The site on the Winslowiella fimbrial-type adhesion domain-containing protein posed a problem of two chemistries. Its exposed strand edges offered backbone groups in need of hydrogen-bond partners, while the side chains along them mixed hydrophobic patches with charges of both signs. The starting design, a 69-residue minibinder, laid three strands and a long loop against this surface.

Target sequence: MLVAFGINLLSVAHAVPQKNIMLRVVLITPACTINQGQMITVEFGDNLNADKVDGQNYLQDIDFKLKCPGTVAPSVVTLTLAGAVSPFDITALDTNMPGLGIRMLLDGVPLEINKSVPIDIGHLPRLQAVPVQRHGAILAKGKIRASATLRAVYL

Starting binder: QRVVDDRRLTGDDEGDPARLILAQSPGSAPRRAEFDFEFKTEEEALRAAEVLREILAKRPGIRPRIEIE

Backbone model:
């Protein structure tokens, strides 16, 4: 004698609405600050002698006070010194005085203008600036000005 | 009053020193990226999250936040 099992077919075959399971990933890179966002003025003095502008005299140390917030593993930061390049030296900023440049140094090594270099925020490099001149330059008298920007970015 | 040296580059009035001005570039702002991945089961989503955490742990300077909704 046949017995029908009608009710169990509904419990086996019914489809459950499929929920979407979403995996959201958010990546954040924090920002560095230099000198609390304030300009840095580097003064070379008011008594520069043309005969002494040789890439050694009038050297100035620059405390650029880098702060890079971050809590994950040792971080690499790139530093770029951006500005007008002197026509005679790719490591020197151009000035308003023809034939006169400001050479930049990182840990005593000339730093190419507009080129990113890696730095270690645990051991900040020494940043320095020194006047230089083109070979055979005849430098005028007058105000001497240069400008540049610093950019520090997490790698 | 000091004697003016003809080889001196800077002017002799008001002590106007040779100067370099350095400013911070505005391009140092924080950056944010978001990605959404869809899965049929929670088990698949959790497994994917574990793989992503392992990969991202090798990327210094990135702060990941991974959530399942």

All structures and binding outcomes described here were computed rather than measured. Each trial applied substitutions to the parent sequence, the best design up to that point. Residues belong to the binder unless assigned to the target.

## Trial 1: positions 8, 25, 36 and 65

The substitutions were Arg8 to Asn, Ser25 to Glu, Asp36 to Phe and Arg65 to Ser. Arg8 had rested against target Asn47, Ser25 against target Arg151, and Asp36 had formed a salt bridge with target Arg24. Arg65 had paired with the backbone of target Val26. With these substitutions in place, the binder was predicted to outbind the starting design, and it became the parent sequence.

Asn8 hydrogen-bonded to the target backbone at Asp46 and Leu48, and Glu25 formed a salt bridge with target Arg151. Phe36 lay against target Met22 and Arg24, while Ser65 kept the backbone pairing. The new polar contacts may have helped, although none was tested alone.

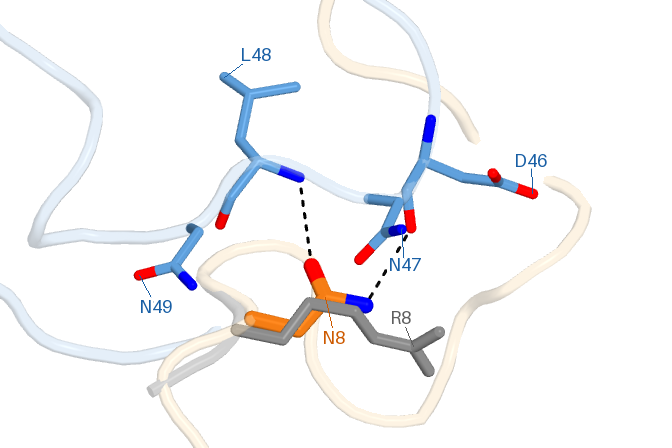
Arg8 to Asn, with the old side chain in gray, the new one in orange, and target Asp46, Asn47, Leu48 and Asn49 in blue. Each close-up shows one of several predicted models, with close polar atoms joined by dashes; the text goes by what most predictions agree on, which may be fewer bonds.

## Trial 2: positions 38 and 66

Glu38 to Pro altered a strand residue touching target Met22, and Ile66 to Phe one touching target Leu23 and Val25. When both were applied, predicted binding went up, and they were carried forward. Each new side chain kept the same partners, and Gly61 gained a backbone hydrogen bond with target Leu155. The larger ring may have filled the hydrophobic patch better, but its effect could not be separated from that of proline.

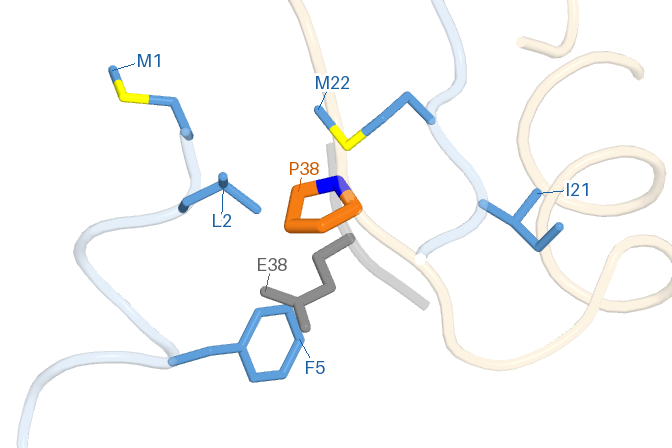
Glu38 to Pro near target Ile21 and Met22, with the old binder overlaid on the new pose.

## Trial 3: positions 28, 34 and 68

This trial combined Ser28 to Tyr, Glu34 to Tyr and Ile68 to Met. Ser28 had grazed target Ala31 and Cys32, Glu34 had formed a salt bridge with target Arg24, and Ile68 had contacted target Leu23. The variant was modelled as a weaker binder than the parent sequence and was discarded. Tyr28 reached target Val153 and Met68 added target Ile21, but Tyr34 retained only target Val26. Losing the charge pair plausibly outweighed the added packing.

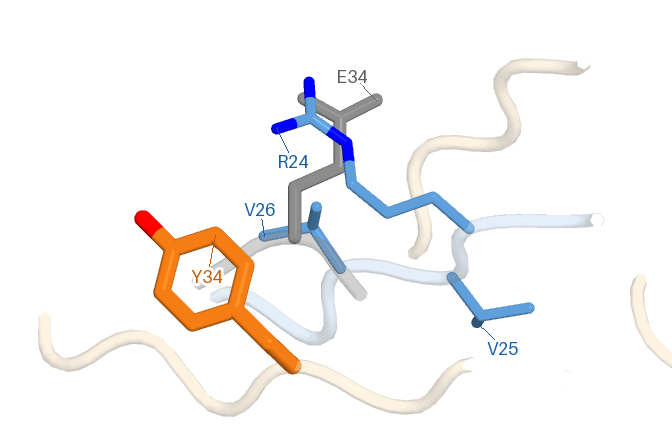
Glu34 to Tyr beside target Arg24, Val25 and Val26.

## Trial 4: positions 6, 10, 21 and 36

The substitutions were Asp6 to Pro, Thr10 to Asn, Ile21 to Asp and Phe36 to Leu. On the target, the old residues had contacted Lys141, Asp46, Met39 with Thr41, and Met22 with Arg24, respectively. If tested, the variant was expected to come out level with the parent sequence, which was retained. Asn10 made new hydrogen bonds to the target backbone and Asp21 bonded to target Thr41, but Asn8 lost its hydrogen bonds. Gains and losses may have cancelled.

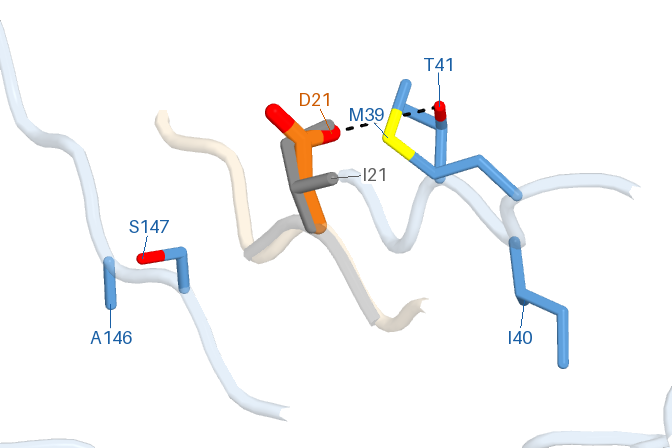
Ile21 to Asp near target Met39, Thr41 and Ala146.

## Trial 5: positions 7, 21 and 69

Arg7 to Asp accompanied Ile21 to Ser and Glu69 to Gln. Arg7 had made a salt bridge with target Asp51 and a backbone bond with target Ala50. Ile21 had lain against target Met39 and Thr41, and Glu69 had paired with the backbone of target Met22. Once the binder acquired these substitutions, the complex was predicted to be more stable, and the variant became the parent sequence.

Gln69 added contact with target Arg24, Ser21 kept its strand pairing but left target Thr41, and Asp7 lost both interactions. These contacts did not readily explain the gain.

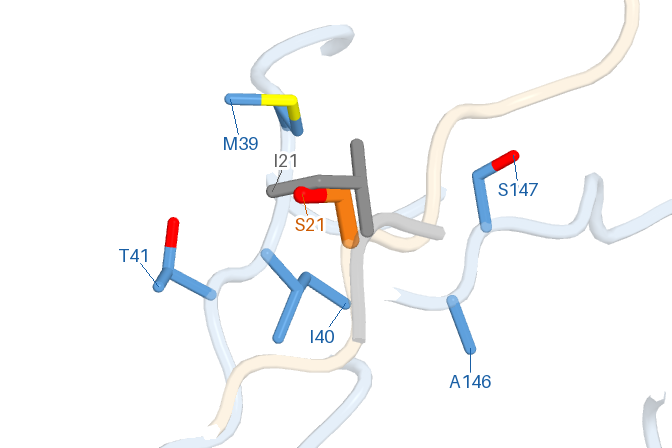
Ile21 to Ser near target Met39, Thr41 and Ala146.

## Trial 6: positions 25, 40 and 49

Next came Glu25 to Asp, Lys40 to Arg and Ala49 to Val. Glu25 had paired its charge with target Arg151, Lys40 had skimmed target Ile21, and helical Ala49 had touched target Leu23. With these in place, the binder appeared in prediction to match the parent sequence, and it was not adopted. The shorter Asp25 lost the salt bridge while Val49 kept its contact, suggesting that this bridge was dispensable.

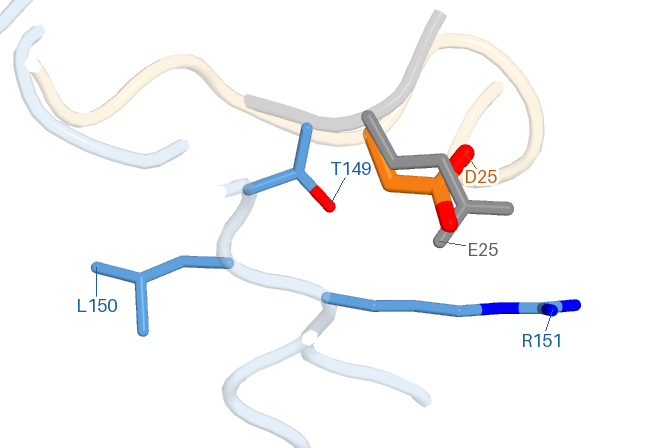
Glu25 to Asp beside target Leu150 and Arg151.

## Trial 7: positions 19, 52 and 69

The substitutions were Arg19 to Leu, Leu52 to Gln and Gln69 to Ile. Arg19, in the first strand, had formed a salt bridge with target Glu43 while close to the like charge of target Arg145. Helical Leu52 had made only marginal contact, and Gln69 had touched target Arg24. When these were applied, computed binding went down, and they were dropped. Leu19 lost the bridge, Gln52 had no steady target contact, and Ile69 leaned on target Met22 instead. Any could have contributed, including a possible disturbance of the binder's own packing by polar Gln52.

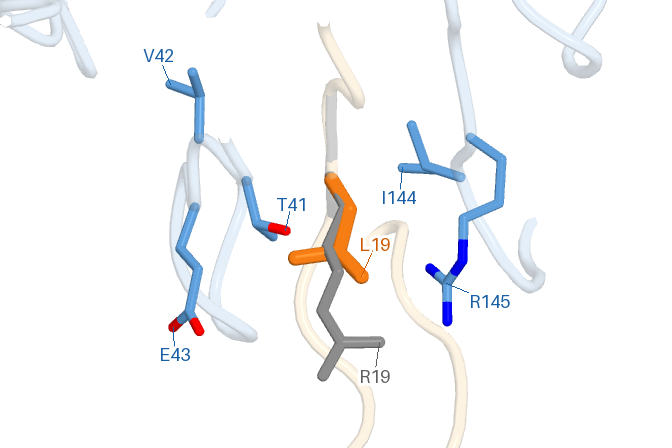
Arg19 to Leu among target Thr41, Glu43 and Arg145.

## Trial 8: positions 19, 38 and 60

Arg19 to Tyr again replaced the partner of target Glu43, while Pro38 to Leu and Pro60 to Ser replaced residues touching target Met22 and Leu155, respectively. This variant was a weaker predicted binder than the parent sequence and was set aside. Tyr19 exchanged the salt bridge for a hydrogen bond to target Arg145, Leu38 kept its contact, and Ser60 lost target Leu155. Removing the prolines may have loosened the backbone, though no cause was isolated.

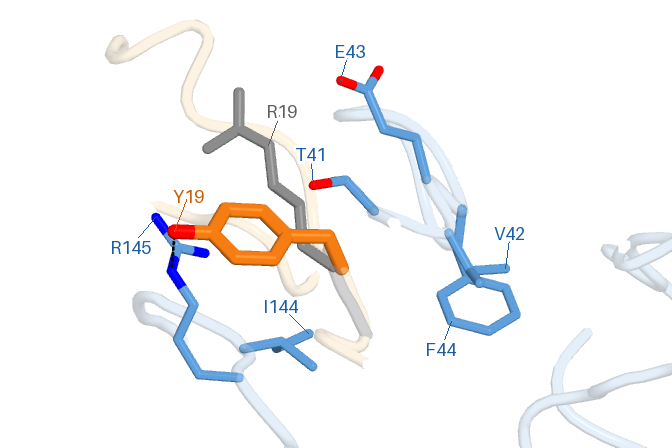
Arg19 to Tyr among target Thr41, Glu43 and Arg145.

## Trial 9: positions 19 and 29

Arg19 to Ala shortened the side chain spanning target Thr41, Glu43 and Arg145, and Ala29 to Val altered a loop residue brushing target Ala31. The variant was expected to come out level with the parent sequence, which stayed. Ala19 kept its backbone bonds and contact with target Arg145. Loss of the salt bridge alone therefore seemed unlikely to explain the two preceding results.

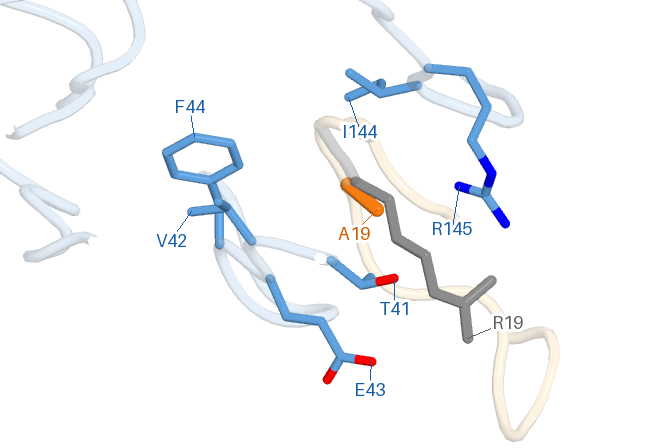
Arg19 to Ala among target Thr41, Glu43 and Arg145.

## Trial 10: positions 15 and 18

Gly15 to His changed a loop residue near target Asp46, and Ala18 to Ser one nestled against target Phe44, Leu48 and Ile144. The resulting complex was predicted to be as stable as before, and neither substitution was kept. His15 hydrogen-bonded to target Asp46 and Ser18 to the backbone of target Ile144. Lost packing against target Phe44 and Leu48, and lost Asn8 contacts, may have offset these bonds.

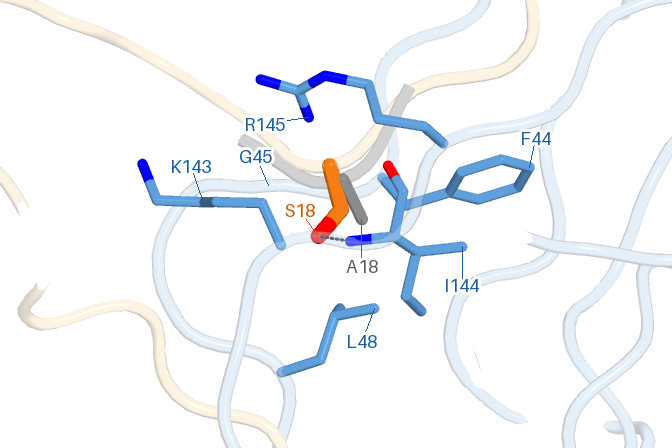
Ala18 to Ser beside target Phe44, Leu48 and Ile144.

## Trial 11: positions 2, 37 and 61

This trial combined Arg2 to Val, Phe37 to Leu and Gly61 to Phe. Arg2 had lacked a steady partner, Phe37 had touched target Val25, and Gly61 had only grazed the target. With these in place, the modelled binder matched the parent sequence without replacing it. Phe61 met target Thr29 and Tyr154. Leu37 lost target Val25, but Phe35 took up that contact, perhaps compensating.

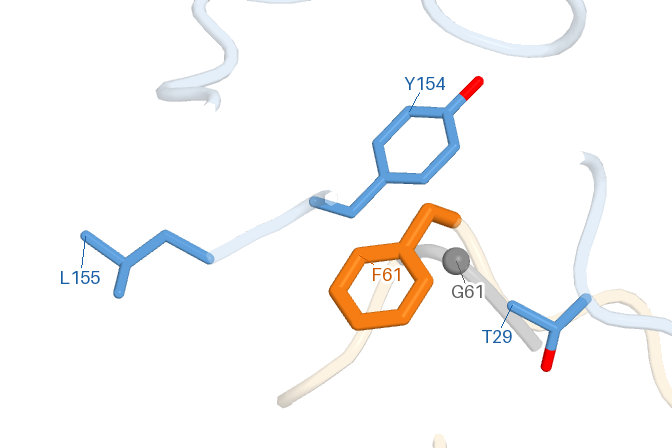
Gly61 to Phe near target Thr29, Tyr154 and Leu155, with the old binder overlaid on the new pose.

## Trial 12: positions 39 and 41

Phe39 to Ile and Thr41 to Ile both lay beside target Ile21, with which Phe39 had paired its backbone and Thr41 had made slight contact. When they were applied, predicted binding fell sharply, and both were rejected. Ile39 kept the pairing and touched target Leu23, while Phe66 lost its contact with that residue. Disturbed hydrophobic packing was a possible cause, but the contacts did not account for so large a drop.

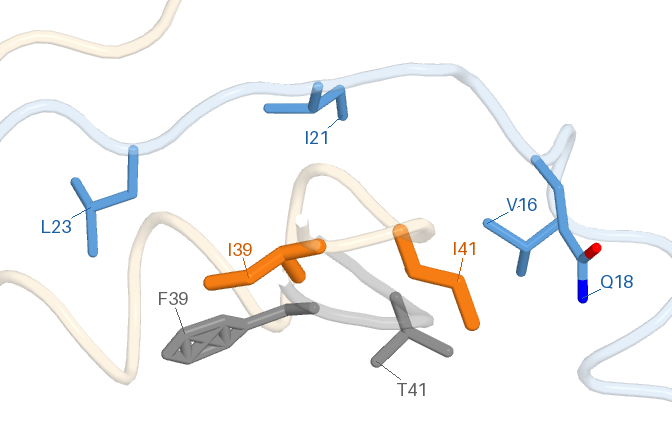
Phe39 to Ile and Thr41 to Ile near target Gln18, Ile21 and Leu23, with the old binder overlaid on the new pose.

## Trial 13: positions 37 and 59

Phe37 to Val replaced the ring against target Val25, and Arg59 to Tyr changed a loop residue without a lasting target partner. The variant was no different from the parent sequence in predicted binding and was not kept. Val37 preserved its backbone bond with target Leu23, and Phe35 again covered target Val25, supporting the idea of compensation.

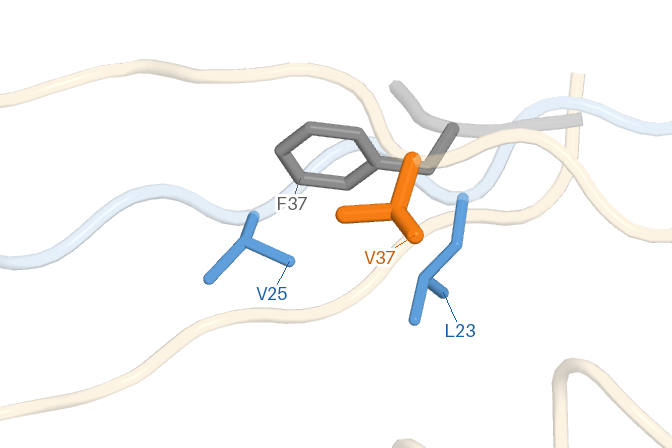
Phe37 to Val beside target Leu23 and Val25.

## Trial 14: positions 6, 10, 21 and 25

The substitutions were Asp6 to Glu, Thr10 to Asn, Ser21 to Thr and Glu25 to Pro. The old residues had adjoined target Asn49, Asp46, Met39 and Arg151, respectively. If tested, the variant was expected to draw level with the parent sequence, which was retained. Pro25, lacking an amide hydrogen and a charge, lost the backbone bond to target Leu150 and the salt bridge. New bonds from Asn10 and Gly11 to the target backbone may have compensated.

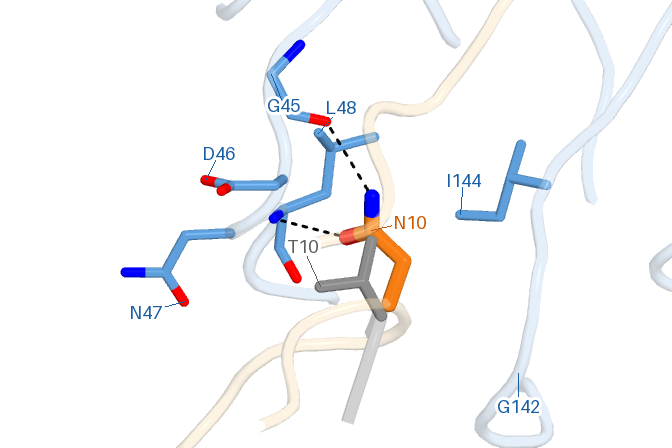
Thr10 to Asn near target Gly45, Asp46, Leu48 and Ile144.

## Trial 15: positions 6, 15 and 40

Asp6 to Ser, Gly15 to His and Lys40 to Asp altered loop residues that had brushed target Asn49, Asp46 and Ile21, respectively. Once the binder acquired them, the complex was computed to be equally stable, and the parent sequence stood. The Ser6 backbone bonded to target Lys141, while His15 and Asp40 made little contact, suggesting that these side chains mattered little.

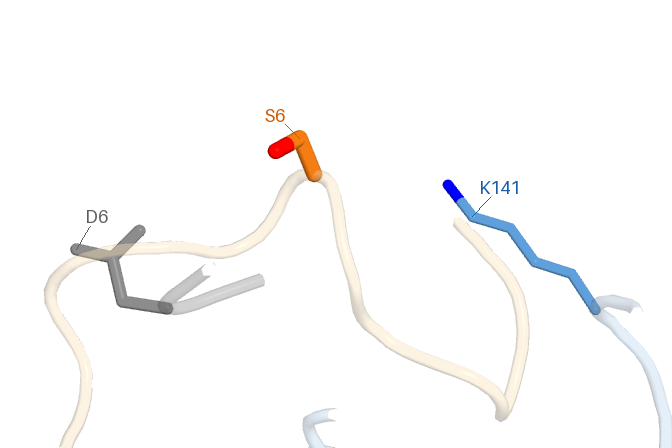
Asp6 to Ser near target Lys141, with the old binder overlaid on the new pose.

## Trial 16: positions 16, 62 and 66

This trial combined Asp16 to Tyr, Ile62 to Glu and Phe66 to Glu. Asp16 had formed salt bridges with target Lys143 and Arg145, Ile62 had touched target Leu27, and Phe66 had covered target Leu23 and Val25. With these in place, the binder was predicted to underperform the parent sequence severely and was discarded. It could not be placed reliably, so its contacts were unknown. Removing charge pairs and setting carboxylates against hydrophobic surface were both plausible causes.

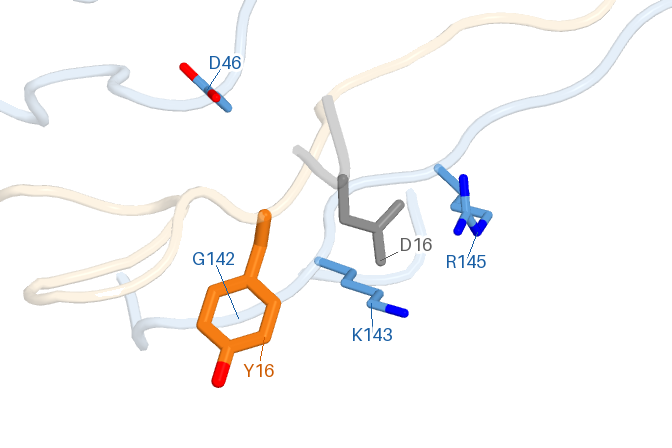
Asp16 to Tyr near target Asp46, Lys143 and Arg145.

## Trial 17: positions 18, 34 and 39

The substitutions were Ala18 to Phe, Glu34 to Asp and Phe39 to Asp. Ala18 had fitted against target Phe44, Leu48 and Ile144, Glu34 had bridged to target Arg24, and Phe39 had paired with the backbone of target Ile21. When they were applied, predicted binding dropped steeply, and none was kept. The modelled arrangement was too uncertain to assign contacts. Crowding at position 18, shorter reach at 34 or a charge replacing the ring at 39 could each have contributed.

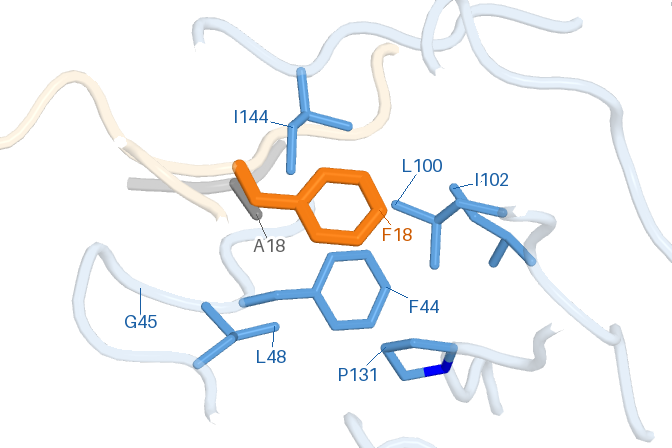
Ala18 to Phe among target Phe44, Leu48, Ile102 and Ile144.

## What the predictions favored

The best design carried the substitutions of trials 1, 2 and 5. It was predicted to bind far better than the starting design, with moderate confidence in its interface.

Final binder: QRVVDDDNLTGDDEGDPARLSLAQEPGSAPRRAEFFFPFKTEEEALRAAEVLREILAKRPGIRPSFEIQ

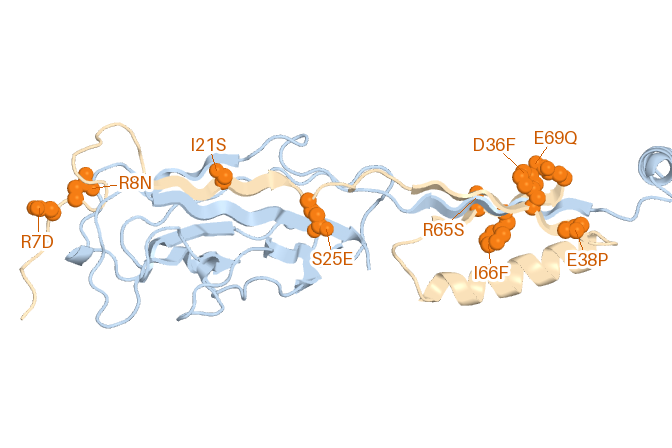
The final complex, with the target in pale blue, the binder in pale orange and side chains differing from the start as orange spheres.

The predictions favored a binder that paired its backbone with the target along positions 18–25, 31–39 and 63–69. Leu9, Leu20, Leu22 and Phe35 supplied hydrophobic packing, although they were never varied. The favored pattern included a small residue at 18, phenylalanine at 39, and hydrophobic side chains at 62 and 66 facing target Leu23, Val25 and Leu27. Acidic residues at 16 and 34 complemented target Lys143, Arg145 and Arg24.

The salt bridges from positions 19 and 25 appeared dispensable, position 21 accepted small polar residues, and position 37 accepted smaller hydrophobic ones. Because substitutions came in groups, each preference remained an inference. Within that limit, the predictions argued against bulk at 18, replacing the ring at 39, removing the acids at 16 and 34, and placing charge at 62 or 66 against the target's hydrophobic strand.